# Editing a minibinder against the protease Prp

Our target was Prp, a ribosomal processing cysteine protease from Lachnospiraceae. The site was a helical surface mixing nonpolar and polar side chains, which a 67-residue minibinder faced with its second and third helices. Every structure and binding outcome here was computed, not measured.

Target sequence: MIRVTVTKHHGTYTQLVCDGHAGFAEYGSDIVCAACSMLILNTINGLDAITHTKMDVQSEESGHIEVTFREELNDREMVLLDAMILGLTQVRKEYGNSYLKFYIKEV

Starting binder: GLEELIREVEELAAEVERRGLDPVLVKIGEIAASAARKKAEKASPDQRETLEYTMENMKEILEEALQ

Each trial edited the best design so far, which I'll call the template.

## Trial 1: K38I/K39I/T50D

Binder Lys38 and Lys39 both touched target Leu86, and Lys39 formed a salt bridge with target Asp82. Binder Thr50 lay against target Ile50, Arg76 and Leu80. The variant was probably a worse binder. It could not be placed reliably, but burying aspartate among nonpolar groups may have been costly.

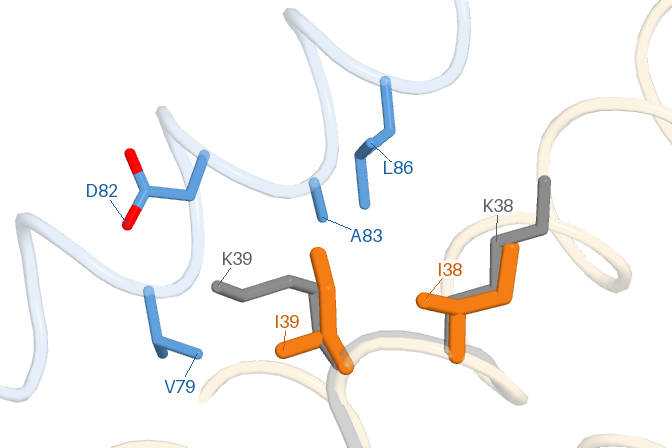
K39I and K38I overlaid on the earlier pose near target Asp82 and Leu86, with old side chains gray, new ones orange and target residues blue. In every panel, a dashed line is a polar contact in that particular model; the description keeps to bonds found in a majority of the models.

## Trial 2: V24M/L51V

Binder Val24 rested on target Ile31 and Ala34, and binder Leu51 on target Val79. With these edits, the predicted hold loosened. No dependable structure emerged; since both replacements were nonpolar, I suspect shape mattered.

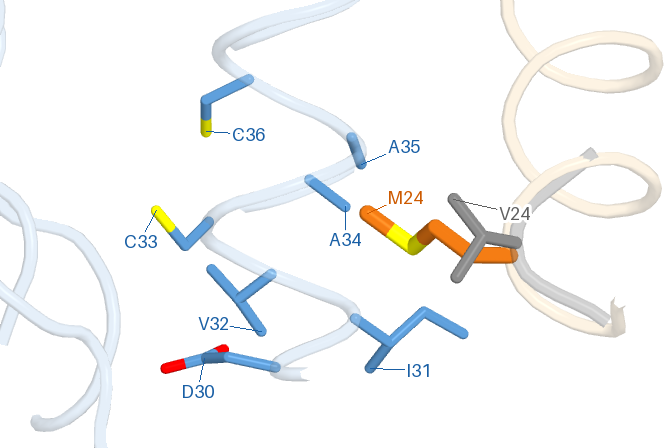
V24M overlaid on the earlier pose near target Ile31 and Ala34.

## Trial 3: E49K/I61M

Binder Glu49 made a salt bridge with target Arg76, while binder Ile61 touched target Met38. Modelling suggested poorer binding. The pose was uncertain, though a lysine facing arginine could have brought repulsion.

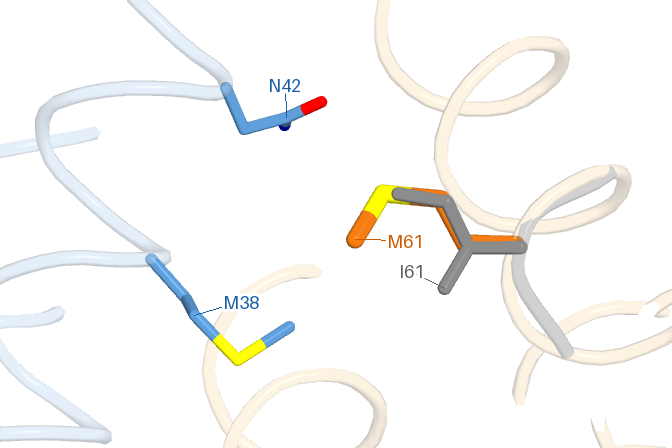
I61M beside target Met38 and Asn42.

## Trial 4: I31V/L51R/Y53F

Binder Ile31 met target Leu39, Gly87 and Gln90. In the third helix, Leu51 met target Val79, and Tyr53 covered target Gly46, Ala49 and Ile50. The result was a probable impairment. With no trustworthy pose, I can only guess that a smaller side chain and an added charge disturbed nonpolar packing.

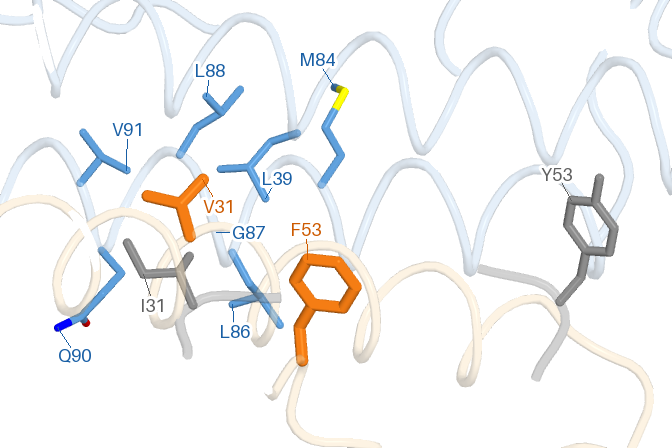
Y53F and I31V overlaid on the earlier pose, with target Leu39, Gly87 and Gln90.

## Trial 5: K39R/N57L

Binder Lys39 paired with target Asp82, whereas binder Asn57 only grazed target Asn42 and Asn45. Once these edits were introduced, the computed verdict was impairment. Arginine preserved the charge, and the uncertain structure offered no explanation.

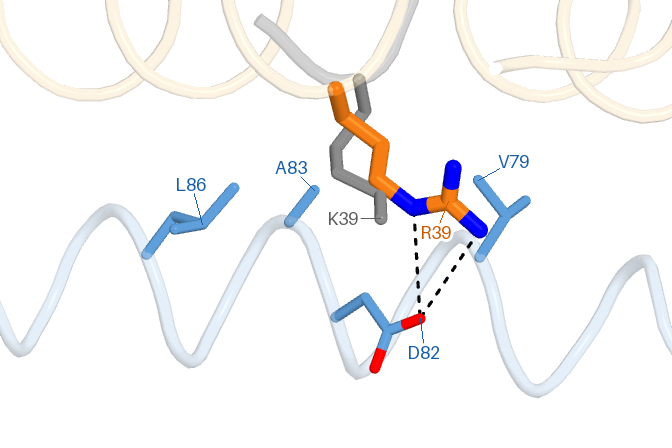
K39R beside target Val79, Asp82, Ala83 and Leu86.

## Trial 6: V24I/I28W/Q47L

Binder Val24 touched target Ile31 and Ala34, binder Ile28 touched target Ala35 and Met38, and binder Gln47 hydrogen-bonded to the backbone of target Asp75. This was probably a weaker binder. Its placement was unresolved, but tryptophan may have crowded the site, and leucine's side chain could not hydrogen-bond.

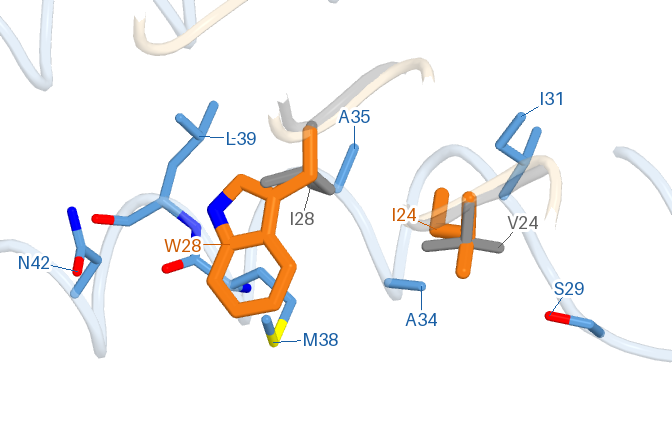
V24I and I28W overlaid on the earlier pose near target Ile31, Ala35 and Met38.

## Trial 7: A32E/K38N/Y53F

Binder Ala32 brushed target Leu39, binder Lys38 leaned on target Leu86, and binder Tyr53 covered the patch around target Ile50. With these edits, the modelled grip slackened. No reliable contacts emerged, although a glutamate beside leucine was plausibly unwelcome.

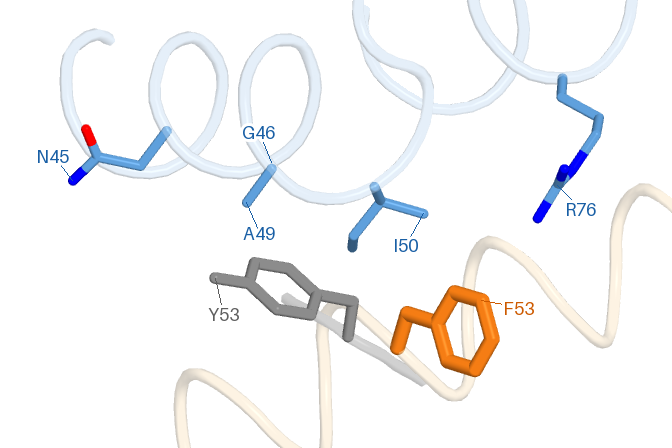
Y53F beside target Gly46, Ala49 and Ile50.

## Trial 8: K27Y/I28L/M58Q

Binder Lys27 formed a salt bridge with target Glu94, binder Ile28 met target Ala35 and Met38, and binder Met58 skimmed target Asn42. The calculation suggested poorer binding, so the starting design remained the template. Losing the charge pair may have contributed, but the pose was too doubtful to tell.

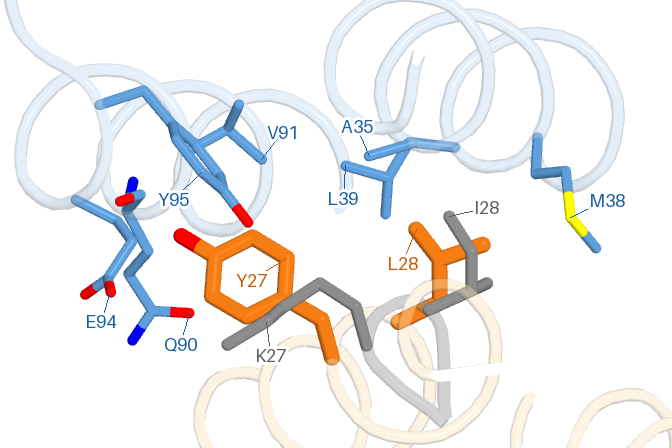
K27Y and I28L beside target Ala35, Met38 and Glu94.

## Trial 9: K39A/Y53L/T54Q

Binder Lys39 stretched across target Val79, Asp82, Ala83 and Leu86. Binder Tyr53 covered target Gly46, Ala49 and Ile50, and binder Thr54 touched target Leu80. The result was a large predicted improvement, and this design became the template.

Now look at the contacts. Ala39 touched just target Ala83, and Leu53 just target Ile50. Gln54 kept the contact with target Leu80 and hydrogen-bonded to the backbone of target Asn42. Elsewhere, binder Ala35 gained target Leu86, while binder Thr50 gained target Val79 and shifted its hydrogen bond from the backbone of target Arg76 to its side chain.

Notice that the salt bridges to target Asp82 and Arg76 both disappeared. Perhaps smaller side chains let the helices settle closer while glutamine reached a new partner, but no single edit could take the credit.

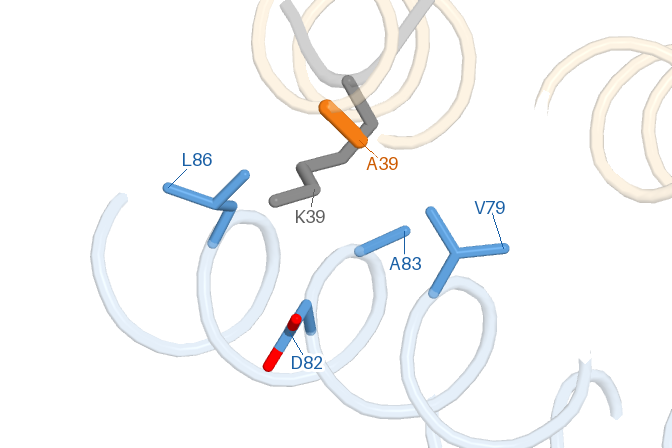
K39A beside target Val79, Asp82, Ala83 and Leu86.

## Trial 10: I31F/L51I

In the new template, binder Ile31 sat on target Gly87 and Val91, and binder Leu51 on target Val79. With these edits introduced, the predicted verdict was severe impairment. Ile51 kept its partner, but Phe31 lay against target Gln90, Val91 and Glu94. The ring was possibly too large for the space over the glycine.

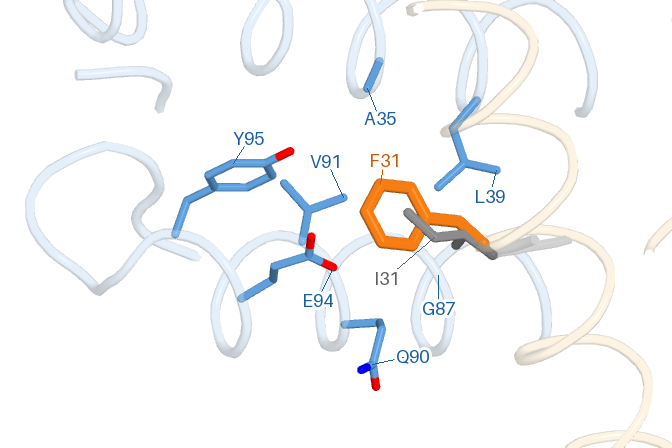
I31F beside target Gly87, Gln90, Val91 and Glu94.

## Trial 11: I31N/Q47Y

Binder Ile31 covered target Gly87 and Val91, while binder Gln47 touched target Val79 and bonded to the backbone of target Asp75. The variant was probably a far worse binder. It had no settled pose; a nonpolar contact and a hydrogen bond may both have been lost.

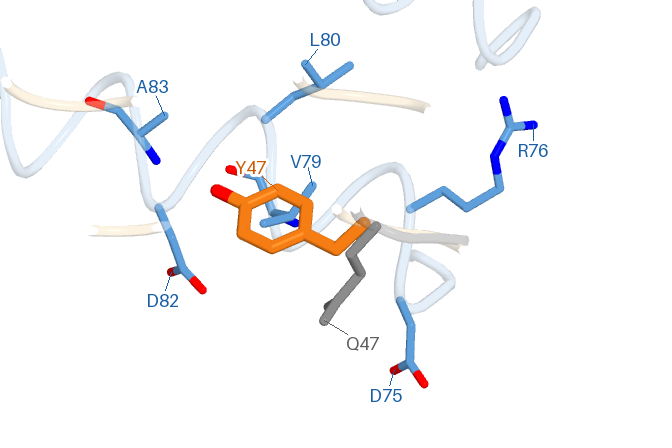
Q47Y overlaid on the earlier pose near target Asp75 and Val79.

## Trial 12: A35T/T50Q

Binder Ala35 nestled against target Ala83 and Leu86. Binder Thr50 hydrogen-bonded to target Arg76 and touched target Val79 and Leu80. With these edits, the predicted hold loosened sharply. The geometry was unreliable, but both replacements were larger and might have pushed the helices away.

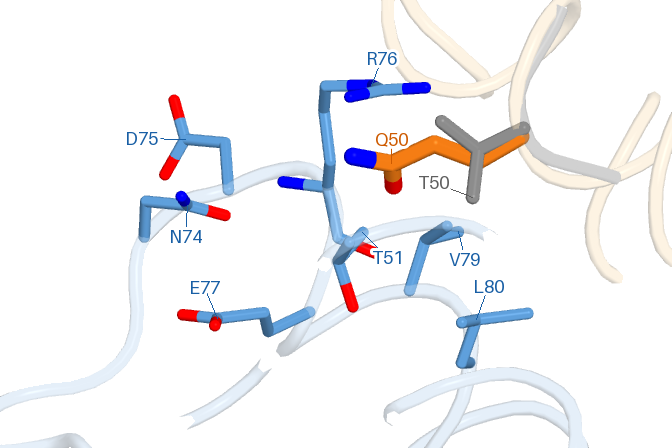
T50Q overlaid on the earlier pose near target Arg76, Val79 and Leu80.

## Trial 13: I31V/S34T

Binder Ile31 touched target Gly87 and Val91, and binder Ser34 hydrogen-bonded to target Gln90. Modelling suggested much poorer binding. Val31 reached only target Gly87, and Thr34 touched target Gln90 without the bond. Either loss could have mattered, though valine's shorter reach seemed a reasonable suspect.

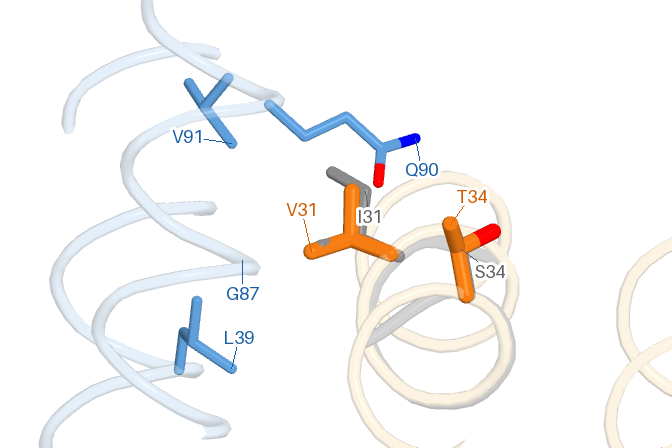
I31V and S34T beside target Gly87, Gln90 and Val91.

## Trial 14: S34D/A35G

Binder Ser34 bonded to target Gln90, next to binder Ala35 on target Ala83 and Leu86. The result was a probable improvement, and both edits joined the template.

Asp34 and Gly35 made only glancing contact, but binder Lys38 gained a hydrogen bond to target Gln90. Binder Lys27 lost its salt bridge to target Glu94, and binder Asp46 lost touch with target Arg76. Glycine may have allowed a closer fit, or aspartate may have oriented Lys38 one helical turn away; the contacts alone did not explain the gain.

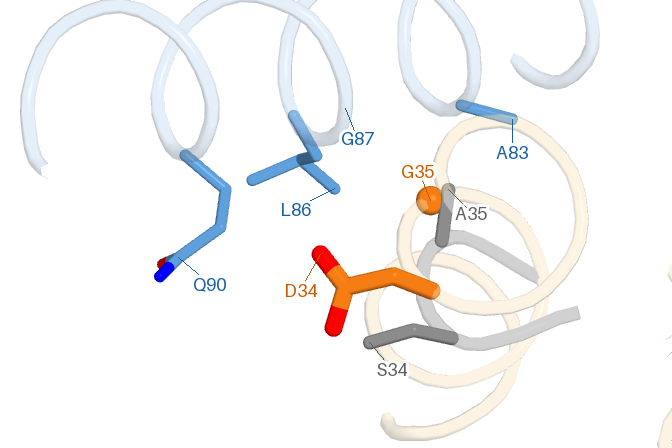
A35G and S34D beside target Ala83, Leu86, Gly87 and Gln90.

## Trial 15: I31M/L53I/Q54I

Binder Ile31 now touched target Leu39, Gly87 and Val91. Binder Leu53 met target Ile50, and binder Gln54 bonded to the backbone of target Asn42. When these edits went in, the computed verdict was a large impairment. No credible pose emerged, but isoleucine could not supply glutamine's hydrogen bond, which may have contributed.

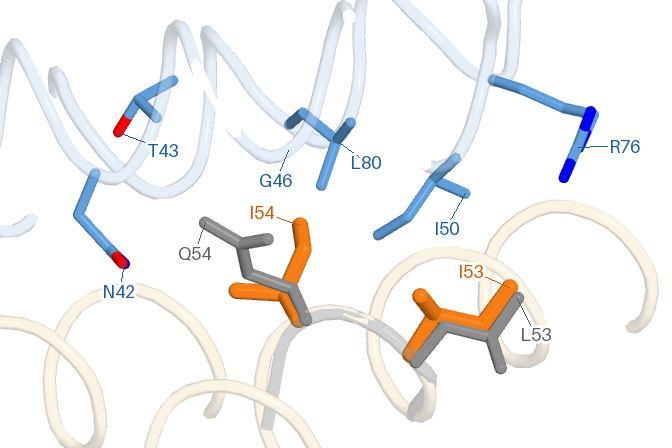
Q54I and L53I overlaid on the earlier pose near target Asn42, Ile50 and Leu80.

## Trial 16: V24E/A39I

Binder Val24 rested on target Ile31, Ala34 and Ala35, and binder Ala39 on target Ala83. This was probably a much weaker binder, so the template stood. Glu24 lost target Ala35, Ile39 traded target Ala83 for Val79, Asp82 and Leu86, and binder Asp46 regained target Arg76. Charge on a nonpolar patch, or bulk at position 39, may have outweighed the new contacts.

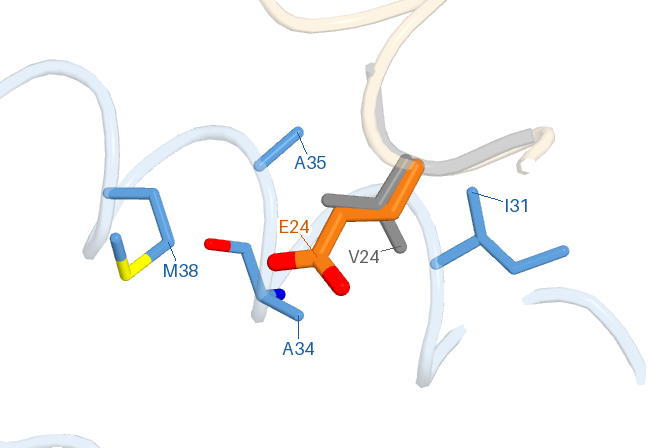
V24E beside target Ile31, Ala34, Ala35 and Met38.

## The final design: S34D/A35G/K39A/Y53L/T54Q

The best design combined trials 9 and 14. It was predicted to bind far better than the start, with a confidently modelled interface.

Final sequence: GLEELIREVEELAAEVERRGLDPVLVKIGEIAADGARKAAEKASPDQRETLELQMENMKEILEEALQ

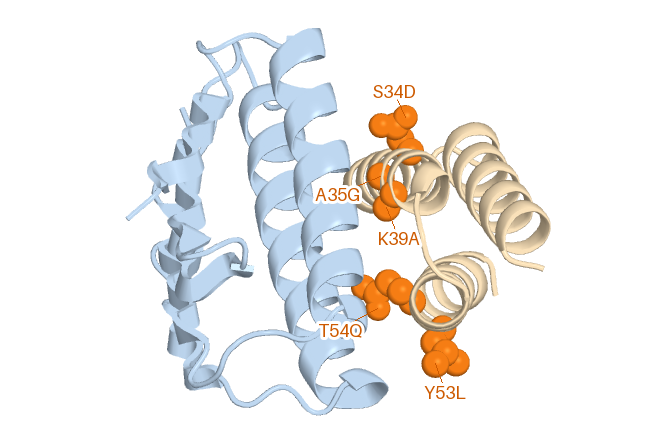
The final complex, with the target pale blue, the binder pale orange and side chains differing from the start as orange spheres.

So what did this target want? Edits always came in groups, so take each preference as an inference. On the binder's second helix, the predictions favored nonpolar Val24 and Ile28 around target Ala35, and Ile31 over target Leu39, Gly87 and Val91. They favored small residues at binder positions 35 and 39, facing target Ala83, with binder Asp34 nearby and binder Lys38 reaching target Gln90.

On the third helix, they favored leucines at 51 and 53 against target Val79 and Ile50, alongside neutral hydrogen-bonding side chains: Gln47, Thr50 and Gln54, reaching target Asp75, Arg76 and Asn42 respectively.

The predictions disfavored designs that replaced binder Ile31, added bulk at 35 or 39, or put charge at 24, 50 or 51. They favored a close fit with well-placed hydrogen bonds, even when the starting salt bridges were gone.